User: The target is the outer-membrane lipoprotein carrier protein: MNFRLRRFLATTTLAVACAAAGSAWAGARDDLKTFTSGLKGLDGQFSQQVFDSRGKVKESTSGRVALSAPRLFRWEYVRPHEQLIVADGKKVWMYEPDLEQATVREQGKEEQNSPLTALINPALLEQQYDLSEEAAQRDGLQWLSLSPKRDTEASFQYAALGFNAQGLAKMEITDAVGQRTVISFSGWKRNPGFAAGTFSFTPPKGTDVIGN
The starting design is a 72-residue minibinder: MRRSRRERKEARKELMERMEEVVREFRRDNPNDSGRLLYDSLYVIFRLEFPDYDYRRMVHLIHFLIDKSRRR

The two are predicted to dock like this:
Amino acid sequence: MNFRLRRFLATTTLAVACAAAGSAWAGARDDLKTFTSGLKGLDGQFSQQVFDSRGKVKESTSGRVALSAPRLFRWEYVRPHEQLIVADGKKVWMYEPDLEQATVREQGKEEQNSPLTALINPALLEQQYDLSEEAAQRDGLQWLSLSPKRDTEASFQYAALGFNAQGLAKMEITDAVGQRTVISFSGWKRNPGFAAGTFSFTPPKGTDVIGN
Amino acid sequence: MRRSRRERKEARKELMERMEEVVREFRRDNPNDSGRLLYDSLYVIFRLEFPDYDYRRMVHLIHFLIDKSRRR
């Protein structure tokens, strides 16, 4: 009966009791990142309301929006008047069929000055704007406030992006004369198949084309 | 009330001529204004002078005119 030296190695167990805290959300900044992650294209509907300083609705419009990264977009305003704004990667067209007129300009500066930056190019958003998460929900949404940096050519003093579980639900804009514009989005389709010509514009015959 | 298509086109032409004049005068008087300051200043001027002009067209036209004025 030969007992050789026994090693007393106590196995110290005790890993941490795991409350797996799942990921903690940091708020609307994470909502934006989640909404735009892996996004190559986006198609949806919008409604737009402009409010005066007393909160009365001054203007109401609606239509469809399509985006294709990095630089393509189509804004199709249907009500009350038809209007089309198309960026084809080189030019931006605005077409007003009831006036048989189109204006055309070089594309480039619009990407830096448009709320569309938040939808298709979030890295540029941080280059152009100071971002701040709002501490409280409002309208059942999580909000990200945007203040244009001094060098940014923007049509607004500040904006806010409101997110829900379906993604970007609202965009609020306050302009230099105190008008508020609220854009509500619905029916988002991520990475859709776009028909040929969705992001191009050829003026119909008889259209008065201004610019190059 | 509704204008005829011809009357609306003429009014649009007069609007564009007036807006171009305003941009030239502002740029002449404020040659160092660019970027956001230039756009914001013109936006205020045009919203005050043309309060009933369609908002979306106004935004596009200001950008169009700024771009046009840089090509001189």
How does it sit?

Model: All structures and binding changes here are computed predictions, not observations. On binder helix 1, R5 and K9 form salt bridges with target E100. On helix 2, Y43 hydrogen-bonds to target D175 and V44 touches target V177. Helix 3 lies across the target's strands, with binder H60 against target M94 and R105, and binder F64 against target V104 and I210.

User: What does R5E/G35I/Y39W/L61V do?

Model: Binder R5 pairs with target E100 and Y39 touches target S155, while G35 and L61 only graze the target. The variant is predicted to bind worse, with no reliable pose. Placing an acid beside target E100 may repel it, but no mutation is isolated.

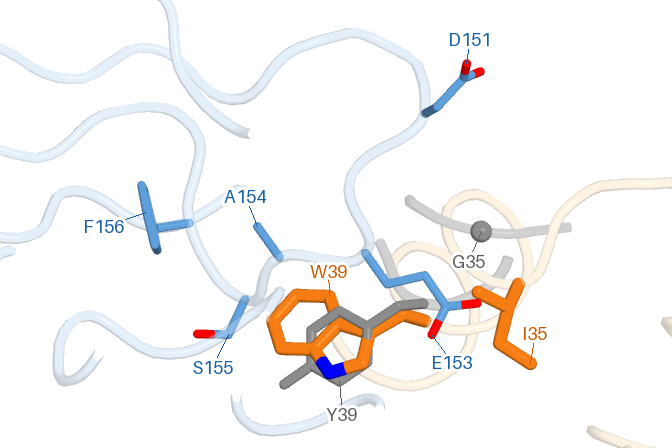
Y39W and G35I, overlaid on the earlier pose near target E153 and S155, with old side chains gray, new ones orange and target residues blue. Throughout, dashed lines are the polar contacts of just the one model drawn; the text goes by what most predictions agree on, which may be fewer bonds.

User: And K9N?

Model: Binder K9 forms a salt bridge with target E100. This round scores below the starting design. N9 merely brushes target L99, probably lacking the reach and charge to engage the acid.

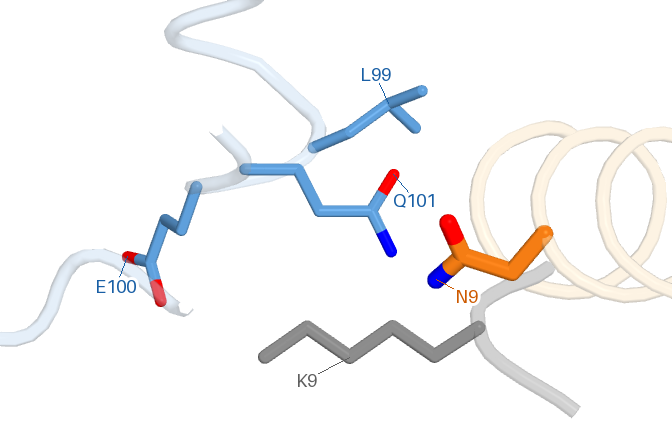
K9N near target L99, E100 and Q101.

User: What about Y39F/Y43F/Y55K/R56K?

Model: Binder Y39, Y43 and R56 touch target S155, D175 and Y77 respectively; Y55 makes little contact. Predicted binding is about unchanged. F43 cannot hydrogen-bond to target D175, but K55 forms a salt bridge there, perhaps compensating.

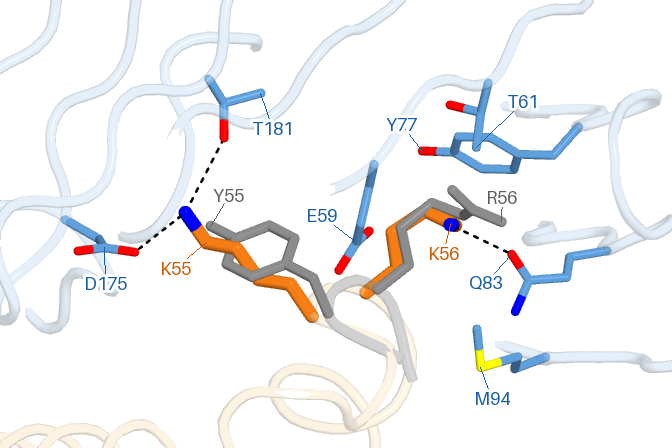
R56K and Y55K near target Y77, Q83 and D175.

User: How does R8A/K9M fare?

Model: Binder R8 skims target D98 and L99, and K9 pairs with target E100. The pair is predicted to bind worse, and its placement is uncertain. Removing positive charges beside an acidic turn is a plausible cause.

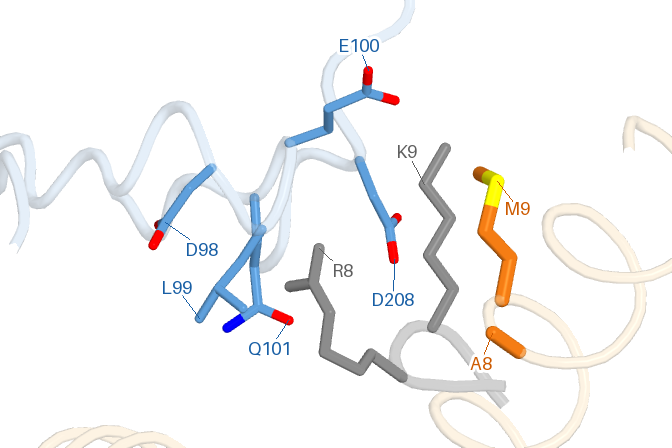
K9M and R8A near target D98, L99 and E100.

User: And R12K?

Model: Binder R12 lightly touches target E96, Q101 and T103. The variant scores about level. K12 gains a salt bridge with target E96 while binder K9 loses its own, possibly an even trade.

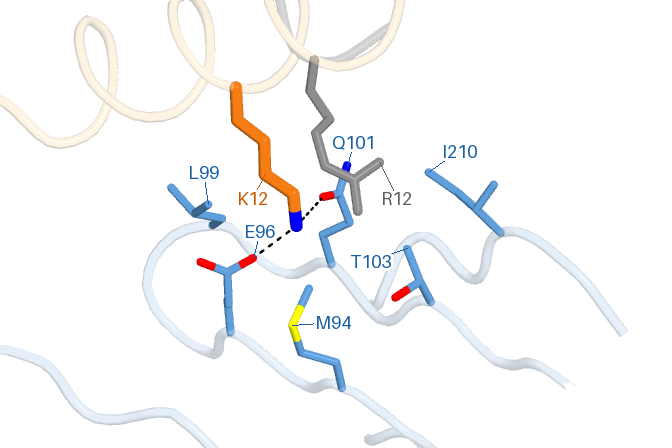
R12K near target E96 and Q101.

User: What happens with D67W?

Model: Binder D67 grazes target R105 and E106. Predicted binding hardly moves. W67 rests on both, but binder H60 leaves target R105, which may cancel any gain.

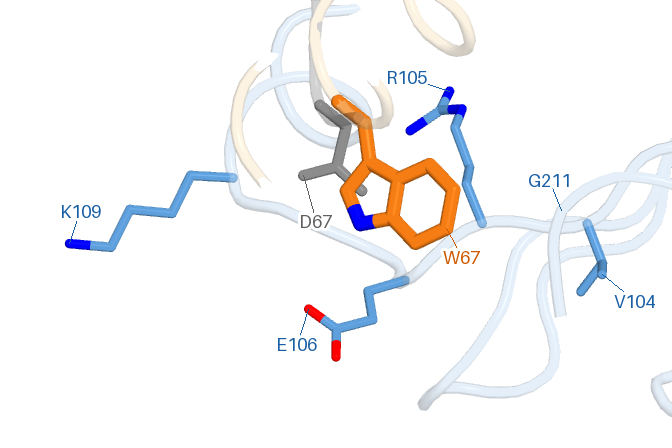
D67W near target R105 and E106.

User: And R56P?

Model: Binder R56 lies against target Y77. This round also scores about even. Proline keeps that contact, suggesting the charge is dispensable here.

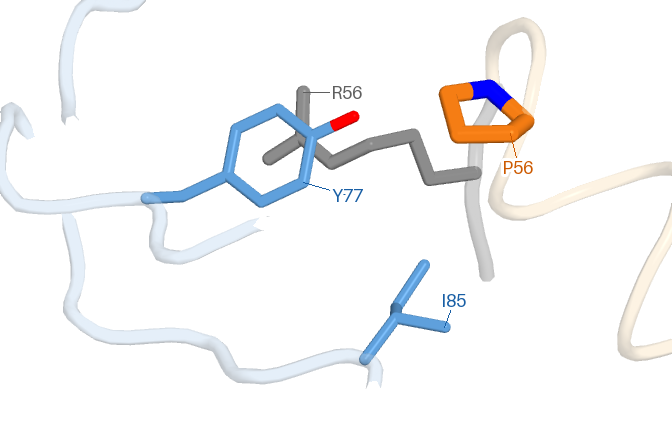
R56P near target Y77 and I85, with the old binder overlaid on the new pose.

User: What about R36A/R70L?

Model: Binder R36 brushes the target loop around E153; R70 has no lasting contact. The predicted effect is neutral. A36 touches target E153 and L70 stays clear, so neither arginine seems essential in this pose.

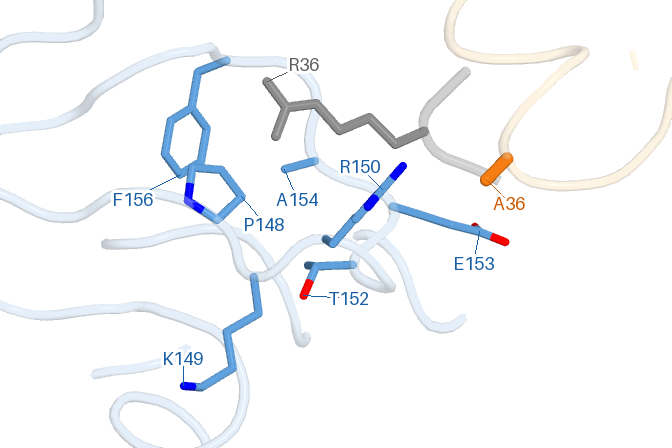
R36A near target T152, E153 and A154.

User: And H63R?

Model: Binder H63 rests on target R105. The mutant is predicted to bind better and becomes the best design so far. R63 keeps that contact and hydrogen-bonds to target N113 and the backbone of target E153. Its longer side chain probably reaches partners that histidine cannot.

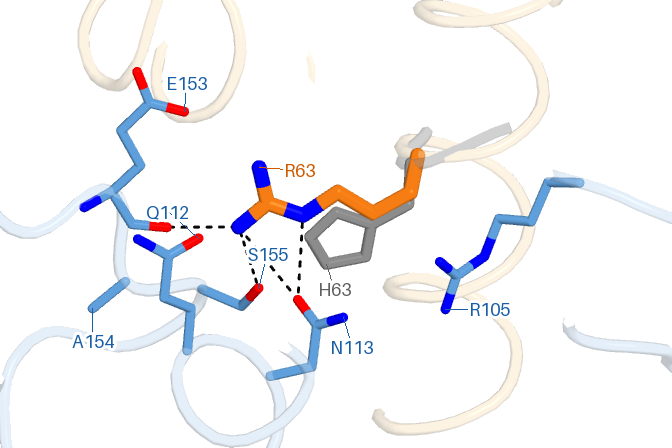
H63R near target R105, N113 and E153.

User: What does R8Y/Y39H/R47M/F64M do?

Model: Binder R8 and R47 now pair with target D98 and D175, Y39 touches target S155, and F64 covers a target patch including V104 and I210. The variant scores below the H63R design. The pose shifts, both salt bridges vanish, and M64 keeps only target R105. Losing the broad aromatic contact may contribute.

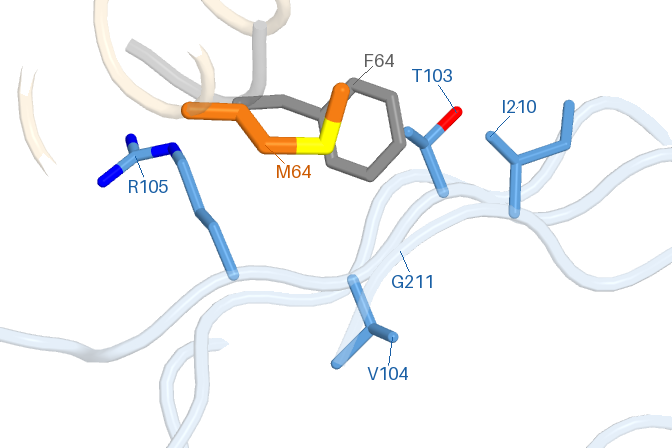
F64M near target V104, R105 and I210.

User: And D54K/R57H?

Model: Binder D54 hydrogen-bonds to target Q48 and Y77, and R57 pairs with target E59. This combination is predicted to bind worse. K54 touches target E59, but those hydrogen bonds and the salt bridge disappear; either loss could matter.

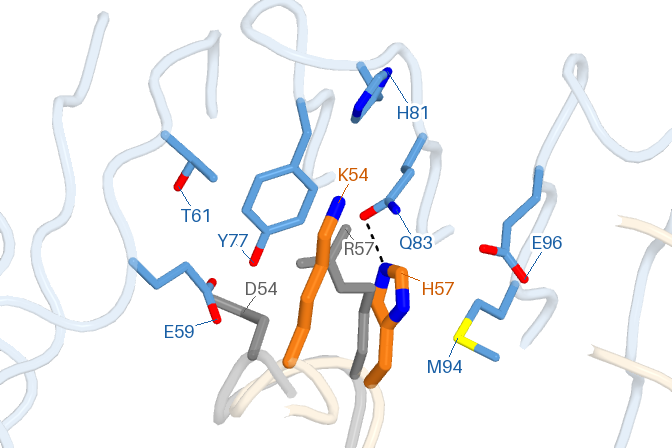
R57H and D54K near target E59, Y77 and Q83.

User: How about R36E?

Model: Binder R36 now hydrogen-bonds to the backbone of target T152 and F156. The mutant scores below the best design so far. E36 loses those bonds and sits beside target E153. Since alanine was tolerated earlier, charge repulsion is the likelier explanation.

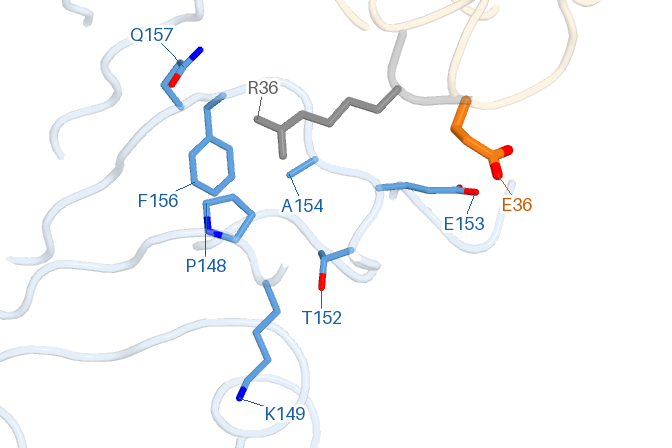
R36E near target T152, E153 and F156.

User: And Y55S/R63Q?

Model: Binder Y55 rests on target I173 and T181, while R63 bonds to target N113 and E153. The pair is predicted to bind far worse. S55 scarcely reaches the target, and Q63 engages only target R105. Both shortened side chains may contribute.

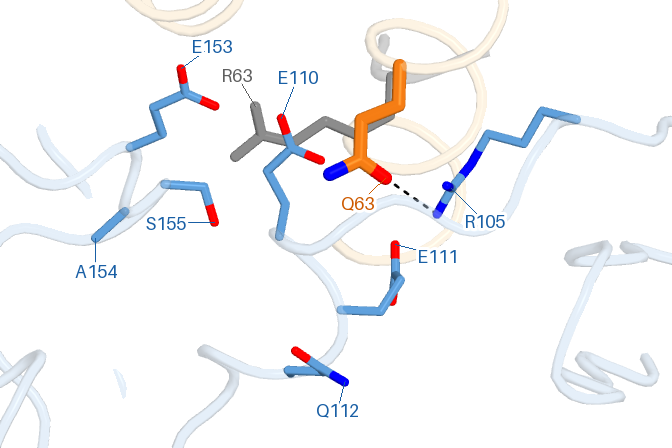
R63Q near target R105 and E153.

User: What about D40L/R56H?

Model: Binder D40 grazes target A154 and Q157, and R56 hydrogen-bonds to target Q48 and Y77. The variant scores above the H63R design and replaces it. H56 lies against target W75 and hydrogen-bonds to target S114, while L40 makes little contact. A compact ring may suit this aromatic surface, though neither mutation is tested alone.

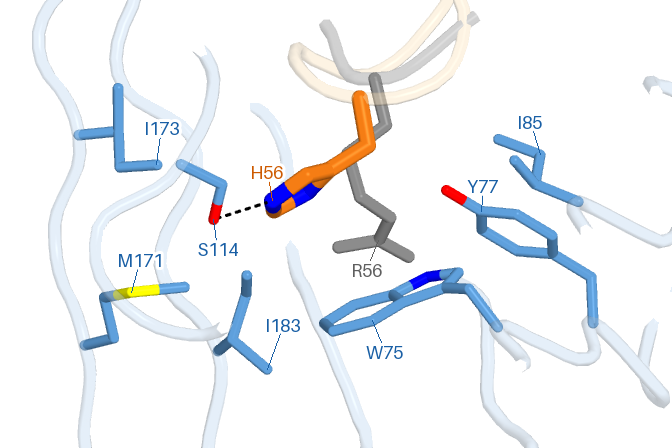
R56H near target W75, Y77 and S114.

User: And R2I/R47A/H60F/D67E?

Model: Binder R2 has no lasting contact, R47 pairs with target D175, H60 sits on target V92, W93 and M94, and D67 touches target R105. This set is predicted to bind better and is carried forward. F60 covers the same hydrophobic patch, E67 adds contact with target E106, and A47 gives up the salt bridge. Phenylalanine plausibly suits that patch, but the credit cannot be divided.

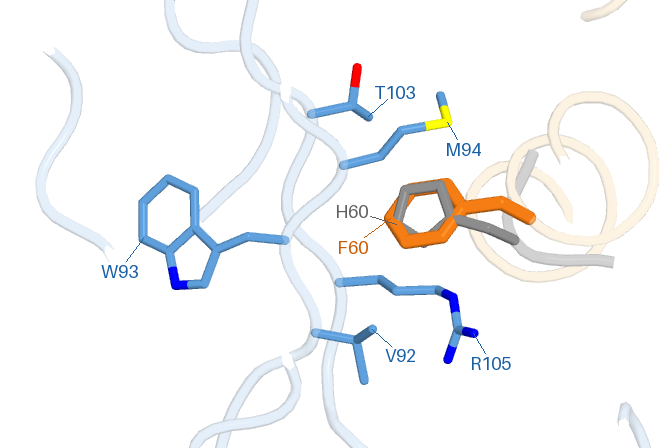
H60F near target V92, W93 and M94.

User: What does L40Y/Y53N/F60R/E67D do?

Model: Binder L40 and Y53 only skim the target, F60 covers the hydrophobic patch, and E67 touches target R105 and E106. The variant scores far below the best design so far. The pose shifts, and R60 moves to target Y77 and Q83, although D67 gains a salt bridge with target R105. A charge probably fits the patch poorly, but the other mutations may contribute.

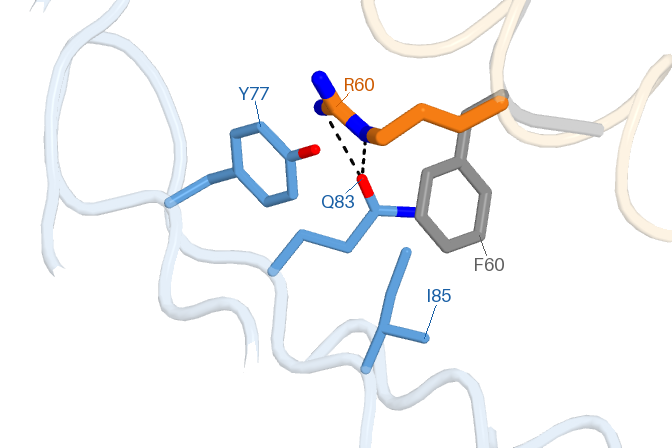
F60R near target Y77 and Q83, with the old binder overlaid on the new pose.

User: And Y55N?

Model: Binder Y55 hydrogen-bonds through its backbone to target E59. The mutant is predicted to bind worse. N55 keeps that bond and adds contacts with target V50 and Q179, so local contacts do not explain the drop. Farther away, binder K9 loses its salt bridge with target E100.

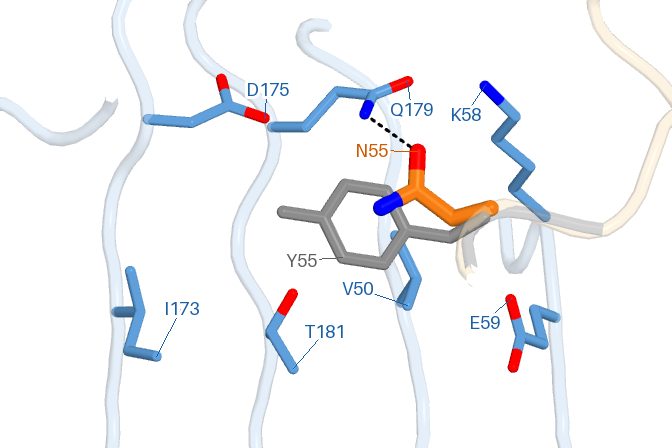
Y55N near target V50, E59 and Q179.

User: Which design comes out best overall?

Model: The one carrying R2I/D40L/R47A/R56H/H60F/H63R/D67E, predicted to bind far better than the start, with a confidently modelled interface: MIRSRRERKEARKELMERMEEVVREFRRDNPNDSGRLLYLSLYVIFALEFPDYDYHRMVFLIRFLIEKSRRR

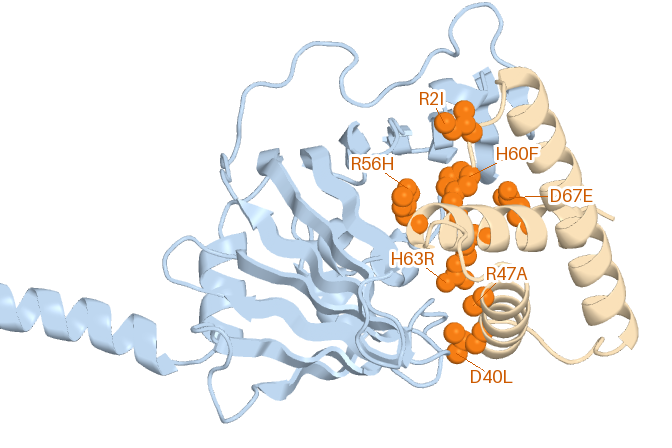
The final complex, with the target pale blue, the binder pale orange and mutated side chains as orange spheres.

User: What does this target want from a binder?

Model: The predictions favor a helix 3 with aromatic side chains at binder 60, over target V92, W93 and M94, and at binder 64, over target V104 and I210. Arginine at binder 63, reaching target N113 and the E153 backbone, is the only gain traced to a single mutation. Binder 56 accepts varied side chains, with histidine in the best design.

Around that core, they favor positive residues at binder 5, 9, 12 and 57, facing target E96 and E100, while binder Y43 and V44 meet target D175 and V177. They disfavor an acid at binder 36 and asparagine at 9 or 55. On evidence from combined mutations only, they also disfavor an acid at binder 5, serine at 55, arginine at 60 and methionine at 64.